# Designing a nanobody against a Kosmotoga anti-sigma-factor antagonist

The surface covered by this nanobody combines a largely hydrophobic patch, flanked by lysines, with the target's acidic C-terminal end. The target is an anti-sigma-factor antagonist from Kosmotoga. All structures and outcomes here are computational predictions, untested in the laboratory.

Target: MFSFKVVDEKFAIISVEERSRITGKIPAEFKKWFESKKLDTYKAVILDGRNIEFVDSMGIASFISLYKILSQKNIPFAVCGLNSEVRNLFKLLKLDKIFVMDCNSPEDFIKNLGDDSHD

Starting nanobody: DVQLVESGGGLVQPGGSLRLSCAASGRPIKYRDVGWFRQAPGKAREFVVAIDYLGNTEDAVSLEGRFTISRDNAKNTVYLQINSLRPEDTAVYYCASRSILEPGPLTDQGSYSYWGQGTLVTVSS

The two are predicted to dock like this:
């Protein structure tokens, strides 16, 4: 269901492997899954949302739970590739004020970050 | 890499308004924090106002809300609206940007990697 890869030893990318509705048991499974991954050790965490068809209130709560873990260490959270209906729901709930949600893909987000750490 | 150019400075009367622009080139600013700082003659540079990559803003309390920041990521530009100008607002105004990966408060000028050359605002009495 969910997979995880690391880019440049800095960025964790979470993928939804197949078209999914984030409802029913999936929000709790997602929460258990991401708690096992120590995501708060990366410089940024990106969820590739291209396969997300719908999110209910429990799904939204699971995304907020991930944001809260990351925000304790000031780690940016981005959710990319959302369809317009999910994105509009997130904007209605003001989630665009707590994480990035306007990126088309994780690669687009990382490209636009740039890198100030080079000498 | 990121180049910042301020514009819009000039001579204004007390009580007037002025809009400064900070045009960025090289890289998009859409995932960067941007701050405005100013340096009056003979004084240290000080924080004015900043906007983070999500659009949340912070301003210096001593400026009493007279300074408003906004961003237009499509134009790669950040704006500073200054209202109710006073003689003590006379300064060179600098915009600065930093990566969202940089920890710390938006008010910390040392956390900003790229700086413009500044634009002079003079408020005549």
């Amino acid at each position: 269901m969910f997979s995880f890869k690391v880019v440049d030893e800095k960025f964790a990318i979470i993928s939804v492997e197949e078209r999914s509705r984030i409802t029913g048991k999936i929000p709790a499974e997602f929460k258990k899954w991401f708690e096992s991954k120590k995501l708060d050790t990366y410089k940024a965490v990106i969820l590739d949302g291209r396969n997300i068809e719908f999110v209910d209130s429990m799904g939204i709560a699971s995304f907020i739970s991930l944001y809260k873990i990351l925000s304790q260490k000031n780690i940016p959270f981005a959710v990319c590739g959302l369809n317009s209906e999910v994105r509009n729901l997130f904007k209605l709930l003001k989630l665009d004020k707590i994480f990035v949600m306007d990126c088309n893909s994780p690669e687009d987000f990382i490209k636009n970050l740039g890198d100030d750490s080079h000498d | 890499d990121v180049q910042l150019v301020e514009s819009g400075g000039g001579l204004v009367q007390p009580g007037g308004s002025l809009r400064l622009s900070c045009a960025a080139s090289g890289r998009p600013i859409k995932y960067r924090d941007v701050g405005w700082f100013r340096q009056a003659p003979g004084k240290a540079r000080e924080f004015v106002v900043a906007i983070d990559y999500l659009g949340n803003t912070e301003d210096a309390v001593s400026l009493e809300g007279r300074f408003t920041i906004s961003r237009d990521n499509a134009k790669n530009t950040v704006y500073l609206q200054i209202n109710s100008l006073r003689p003590e607002d006379t300064a060179v105004y600098y915009c600065a940007s930093r990566s969202i990966l940089e920890p710390g408060p938006l008010t910390d000028q040392g956390s900003y990697s790229y700086w413009g050359q500044g634009t002079l605002v003079t408020v005549s009495s």

Residues are numbered sequentially along each chain, not by an antibody scheme. Each design is made from, and compared with, the best so far, called the parent.

## CDR3 and the acidic end

The first design is Y114W, at a binder tyrosine that only grazes target D116. It is expected to make no real difference, and the parent stays. Tryptophan rests against D116, but binder S113 stops packing there, so one contact may simply replace another.

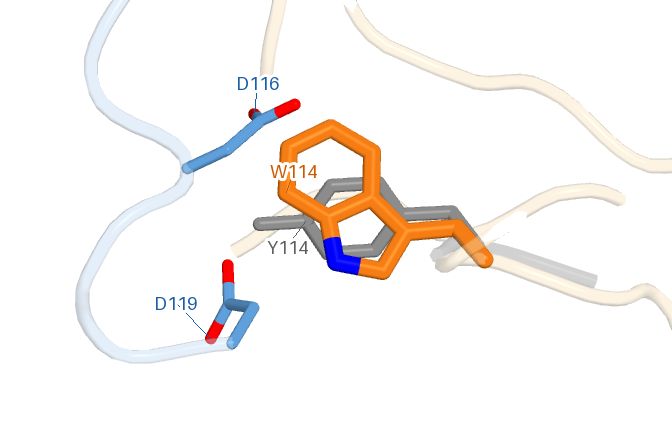
Y114W near target D116 and D119, with the old side chain gray, the new one orange and target residues blue. Here and below, any dashes link polar atoms that lie close in one sampled model; the description keeps to bonds found in a majority of the models.

Binder S113 both packs against target D116 and hydrogen-bonds to it. The substitution S113N is expected to help, and this design becomes the parent. Asparagine keeps the hydrogen bond and binder Y114 reaches target D119, while binder S99 loses its backbone bond to D116. An amide suits a carboxylate partner, though these exchanges do not clearly explain the gain.

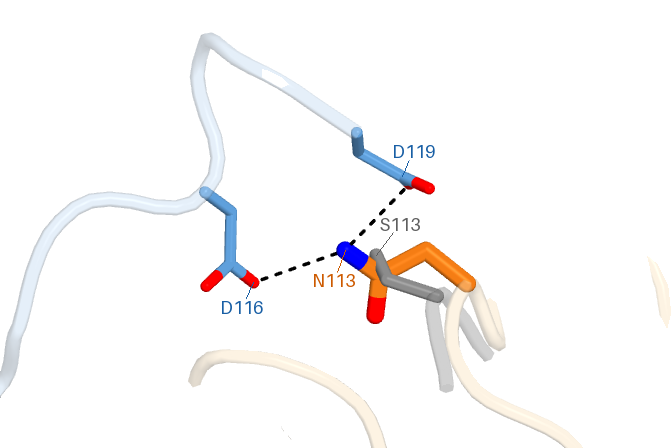
S113N with target D116 and D119.

S99D replaces a binder serine that now has only slight contact with target D116. The change is expected to hurt. Aspartate merely brushes target G114, and binder N113 and Y114 lose their contacts with the acidic end. Added negative charge is probably unwelcome among so many aspartates.

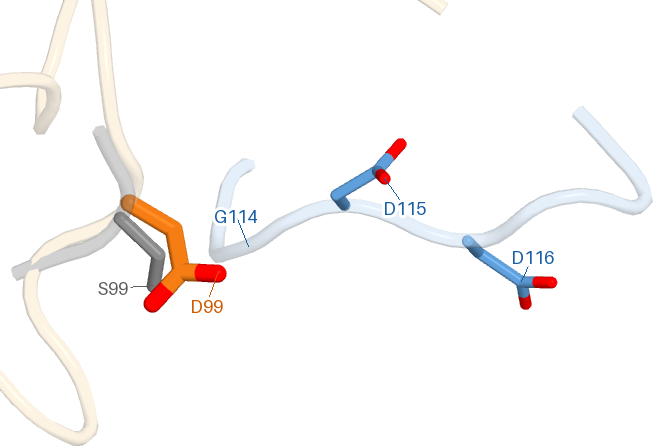
S99D beside target G114, D115 and D116.

The next design pairs N113L with Y114F, at binder residues that respectively hydrogen-bond to target D116 and lean on target D119. Together they are expected to hurt. Both new side chains pack on D116, and binder S99 regains its backbone bond. Neither side chain can hydrogen-bond to a carboxylate, a plausible cost, but their effects cannot be separated.

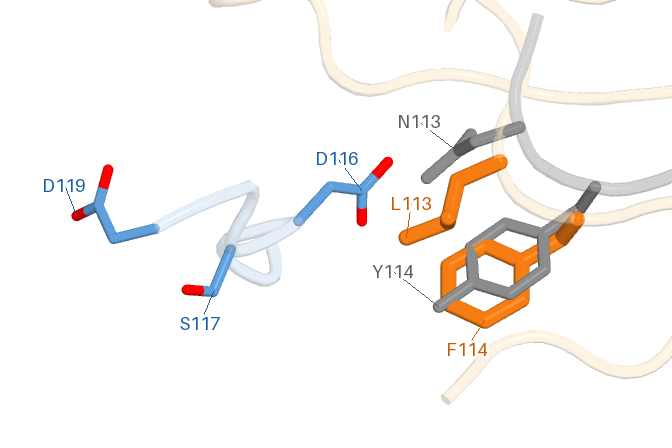
N113L and Y114F with target D116, S117 and D119.

## CDR2 and CDR3 on the hydrophobic patch

Binder L101 lies against target F11, K43 and L113. Removing its side chain with L101G is expected to hurt. Glycine only skims target N74 and P76, and a new salt bridge from binder K30 to target D102 does not compensate. The site seems to need nonpolar bulk.

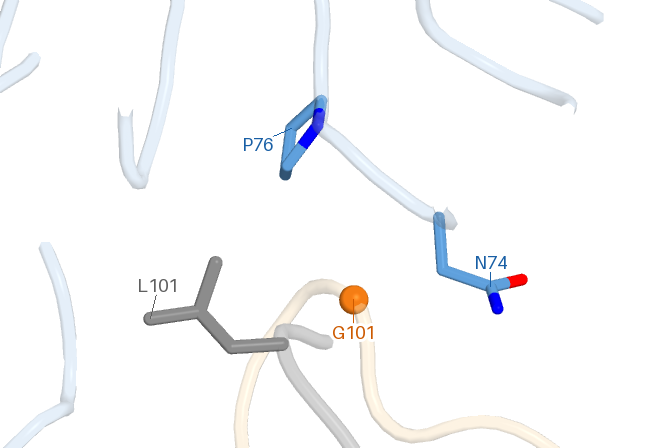
L101G near target N74 and P76, with the old binder laid onto the new pose.

In CDR2, Y53L replaces a binder tyrosine resting on target V100. This is expected to hurt badly. The complex can no longer be placed with confidence, so there are no new contacts to interpret. Leucine is hydrophobic too, which suggests that the ring's shape or its hydroxyl matters.

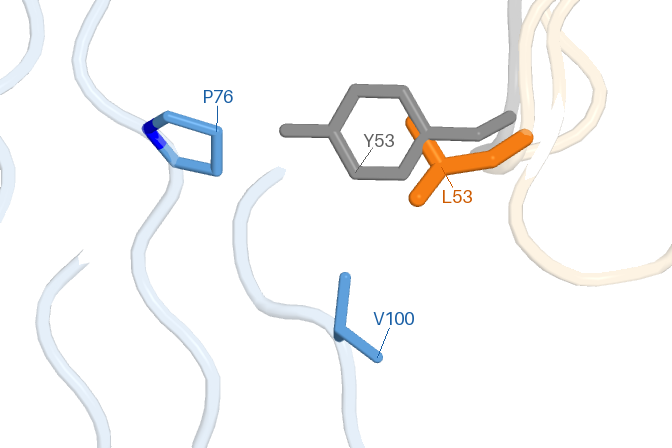
Y53L with target P76 and V100.

I100G removes the binder side chain that packs against target P76 and L113. It is expected to hurt severely. Glycine hardly reaches either residue, and although binder L101 picks up P76, packing is lost in both other CDRs. Isoleucine probably fills a hydrophobic space and steadies the loop, whereas glycine leaves a gap and adds flexibility.

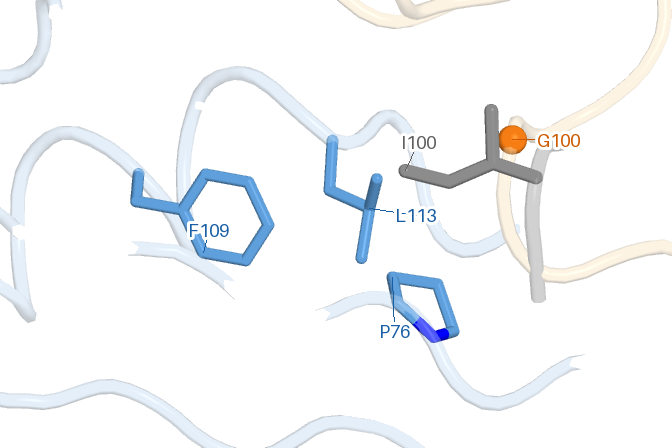
I100G with target P76, F109 and L113.

## The edges of the site

One design combines N56K and S99R. Binder N56 hydrogen-bonds to the backbone of target K97, while binder S99 grazes target D116. The pair is expected to hurt. Arginine packs on target G114 and D115 and bonds to the G114 backbone, but the new lysine finds no stable partner. Repulsion from K97 may contribute, although neither substitution is tested alone.

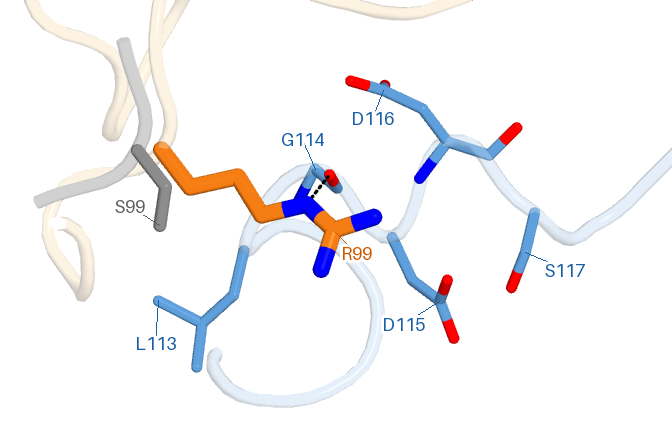
S99R with target residues L113 through S117.

Binder G55 sits at the fringe of target K97. With G55A, the design is expected neither to help nor to hurt, and the parent stays. The alanine backbone hydrogen-bonds to K97, but a bond at this edge apparently adds little.

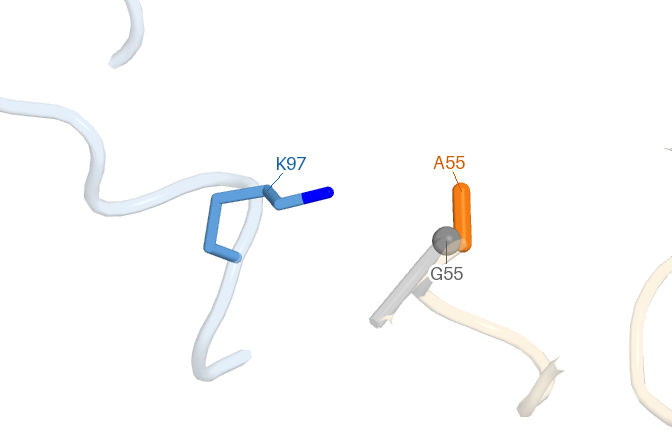
G55A beside target K97.

## The CDR3 tip

L101F and P103A arrive together. Binder L101 contacts target F11, K43 and L113, and binder P103 contacts target N74. This design is expected to help and becomes the parent. Phenylalanine spans target K43, P76, L113 and D116, while alanine stays on N74. Binder N113 loses its bond to D116, so that bond is dispensable here. The broad ring may fill the site better, or removing proline may let the loop settle; this design cannot distinguish the two.

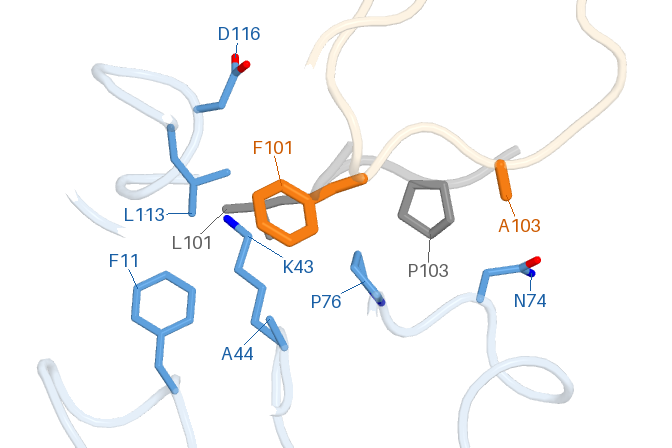
L101F and P103A among target F11, K43, N74, P76, L113 and D116.

## CDR1 and CDR2

Binder R27 packs on target D115 and forms salt bridges with D115 and D116. R27N is expected to help, and it is carried forward. Asparagine nestles against target G114 and D115 and bonds to the D115 backbone. Nearby, binder P28 gains contact with target N112, and binder K30 and Y31 gain contacts with target D102. The shorter residue may let CDR1 sit closer, outweighing salt bridges that are often worth little in water.

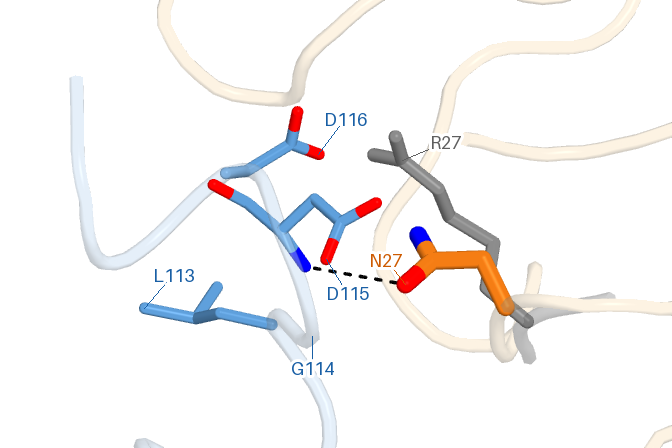
R27N with target L113, G114, D115 and D116.

N56E alters the binder asparagine that packs on target K97 and bonds to its backbone. The expected effect is about neutral, so the parent is retained. Glutamate trades the backbone bond for a salt bridge with K97, plausibly an even exchange.

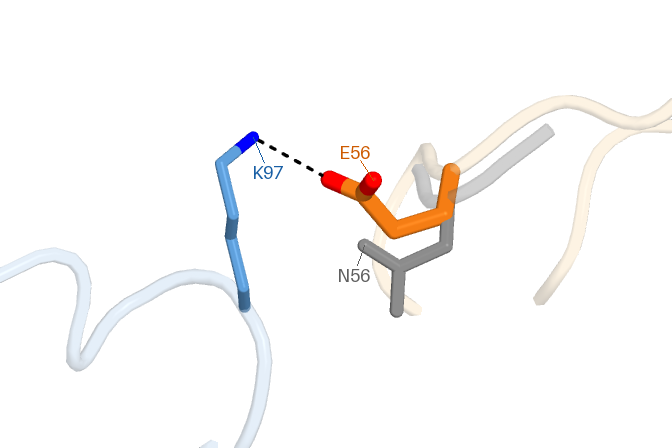
N56E beside target K97.

Binder P28 rests on target N112, and binder Y53 on target V100. Changing both, with P28N and Y53M, is expected to hurt greatly. No reliable binding arrangement emerges. Losing the tyrosine could be enough, as with Y53L, but the proline may matter too.

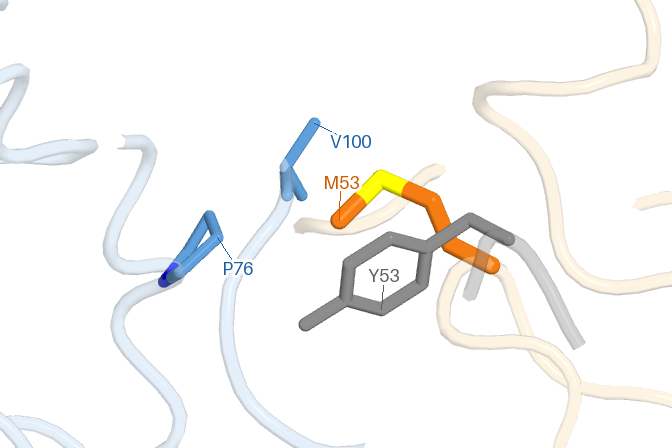
Y53M with target P76 and V100.

## Ring positions across the CDRs

F101L restores the original leucine where binder F101 touches target K43, P76, L113 and D116. The reversal is expected to hurt sharply. Leucine contacts target F11, K43, P76 and S117 but misses L113, and binder D1 and N27 lose their bonds to target D115. Because A103 remains, this isolates the value of phenylalanine in this parent. Its ring may help hold the target's C-terminal end against the binder.

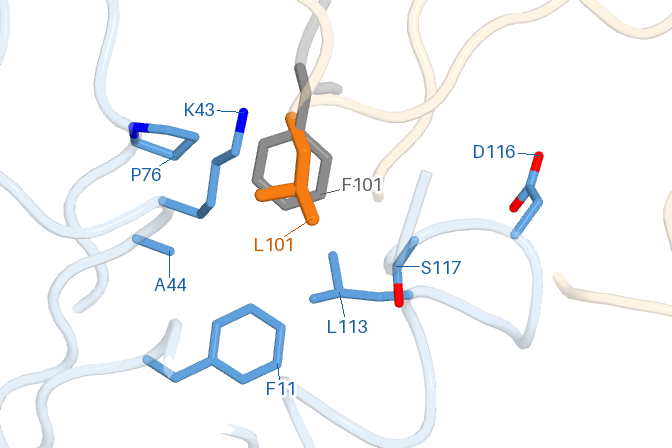
F101L among target F11, K43, P76, L113, D116 and S117.

Another design joins L54F with F101Y. Binder L54 covers target K97 through V100, and binder F101 lies on target K43, P76, L113 and D116. They are expected to hurt a great deal. F54 keeps the same partners, while Y101 adds target F11, leaves D116 and hydrogen-bonds to D115. The binder shifts, and its D1 and N27 lose their bonds to D115. Extra bulk at either position could be responsible.

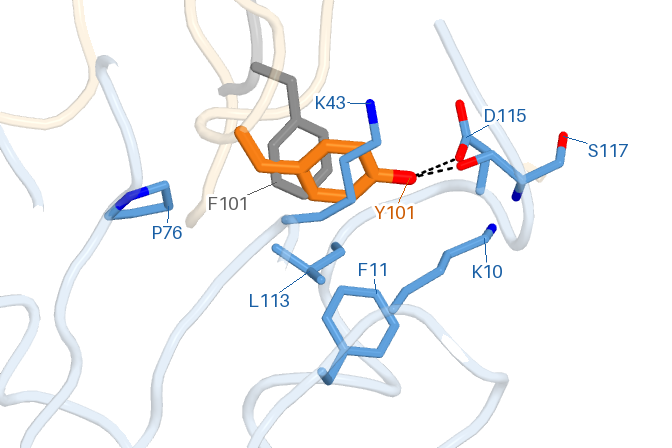
F101Y among target F11, K43, P76, L113 and D115.

Binder Y31 packs against target V100, D102, F109, N112 and L113, and hydrogen-bonds to D102. Y31K is expected to hurt heavily. The position of the binder becomes uncertain. Lysine could in principle pair with D102, but a flexible, charged chain is probably a poor replacement for a ring on this largely nonpolar surface.

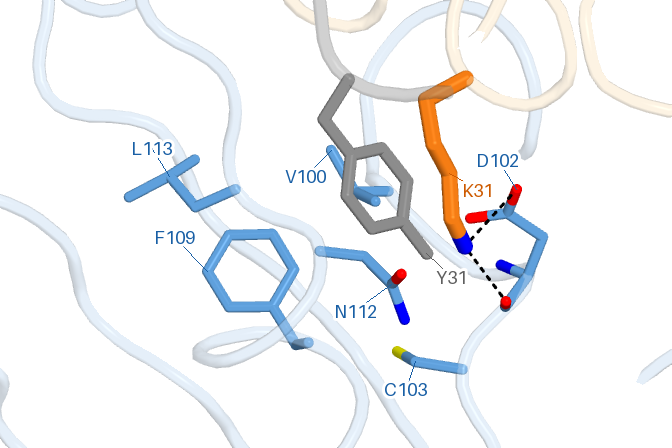
Y31K with target V100, D102, F109, N112 and L113.

## What the target wants

The best design carries R27N, L101F, P103A and S113N. It is predicted to be far better than the start, with a confidently modelled interface.

Best nanobody: DVQLVESGGGLVQPGGSLRLSCAASGNPIKYRDVGWFRQAPGKAREFVVAIDYLGNTEDAVSLEGRFTISRDNAKNTVYLQINSLRPEDTAVYYCASRSIFEAGPLTDQGSYNYWGQGTLVTVSS

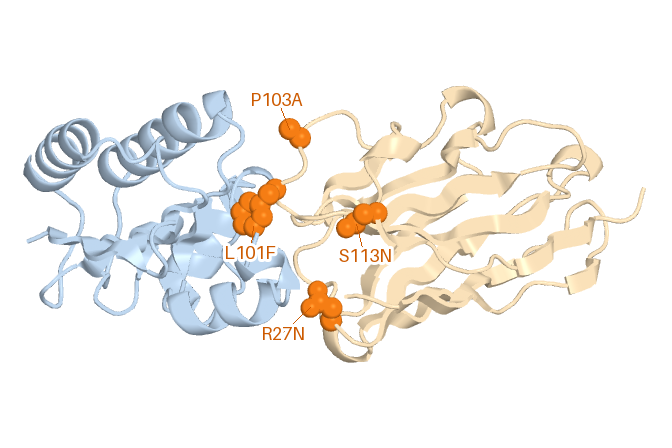
The whole final complex, with the target pale blue, the binder pale orange and side chains that differ from the start as orange spheres.

The predictions favor a hydrophobic core built on binder Y31, Y53, I100 and F101. Tyrosines at 31 and 53 cover target V100, with Y31 also bonding to target D102. Isoleucine at 100 and phenylalanine at 101 pack on target P76 and L113. Leucine at binder position 54 is worth keeping, though it is never changed alone.

Toward the acidic end, the predictions favor neutral amides at binder positions 27 and 113. The edges are more tolerant, accepting alanine at 55, glutamate at 56 and tryptophan at 114 without gain. They argue against glycine at 100 or 101, replacing the core rings with the non-aromatic residues tried, and aspartate at 99. An added salt bridge or hydrogen bond is not enough by itself: close packing appears to matter more.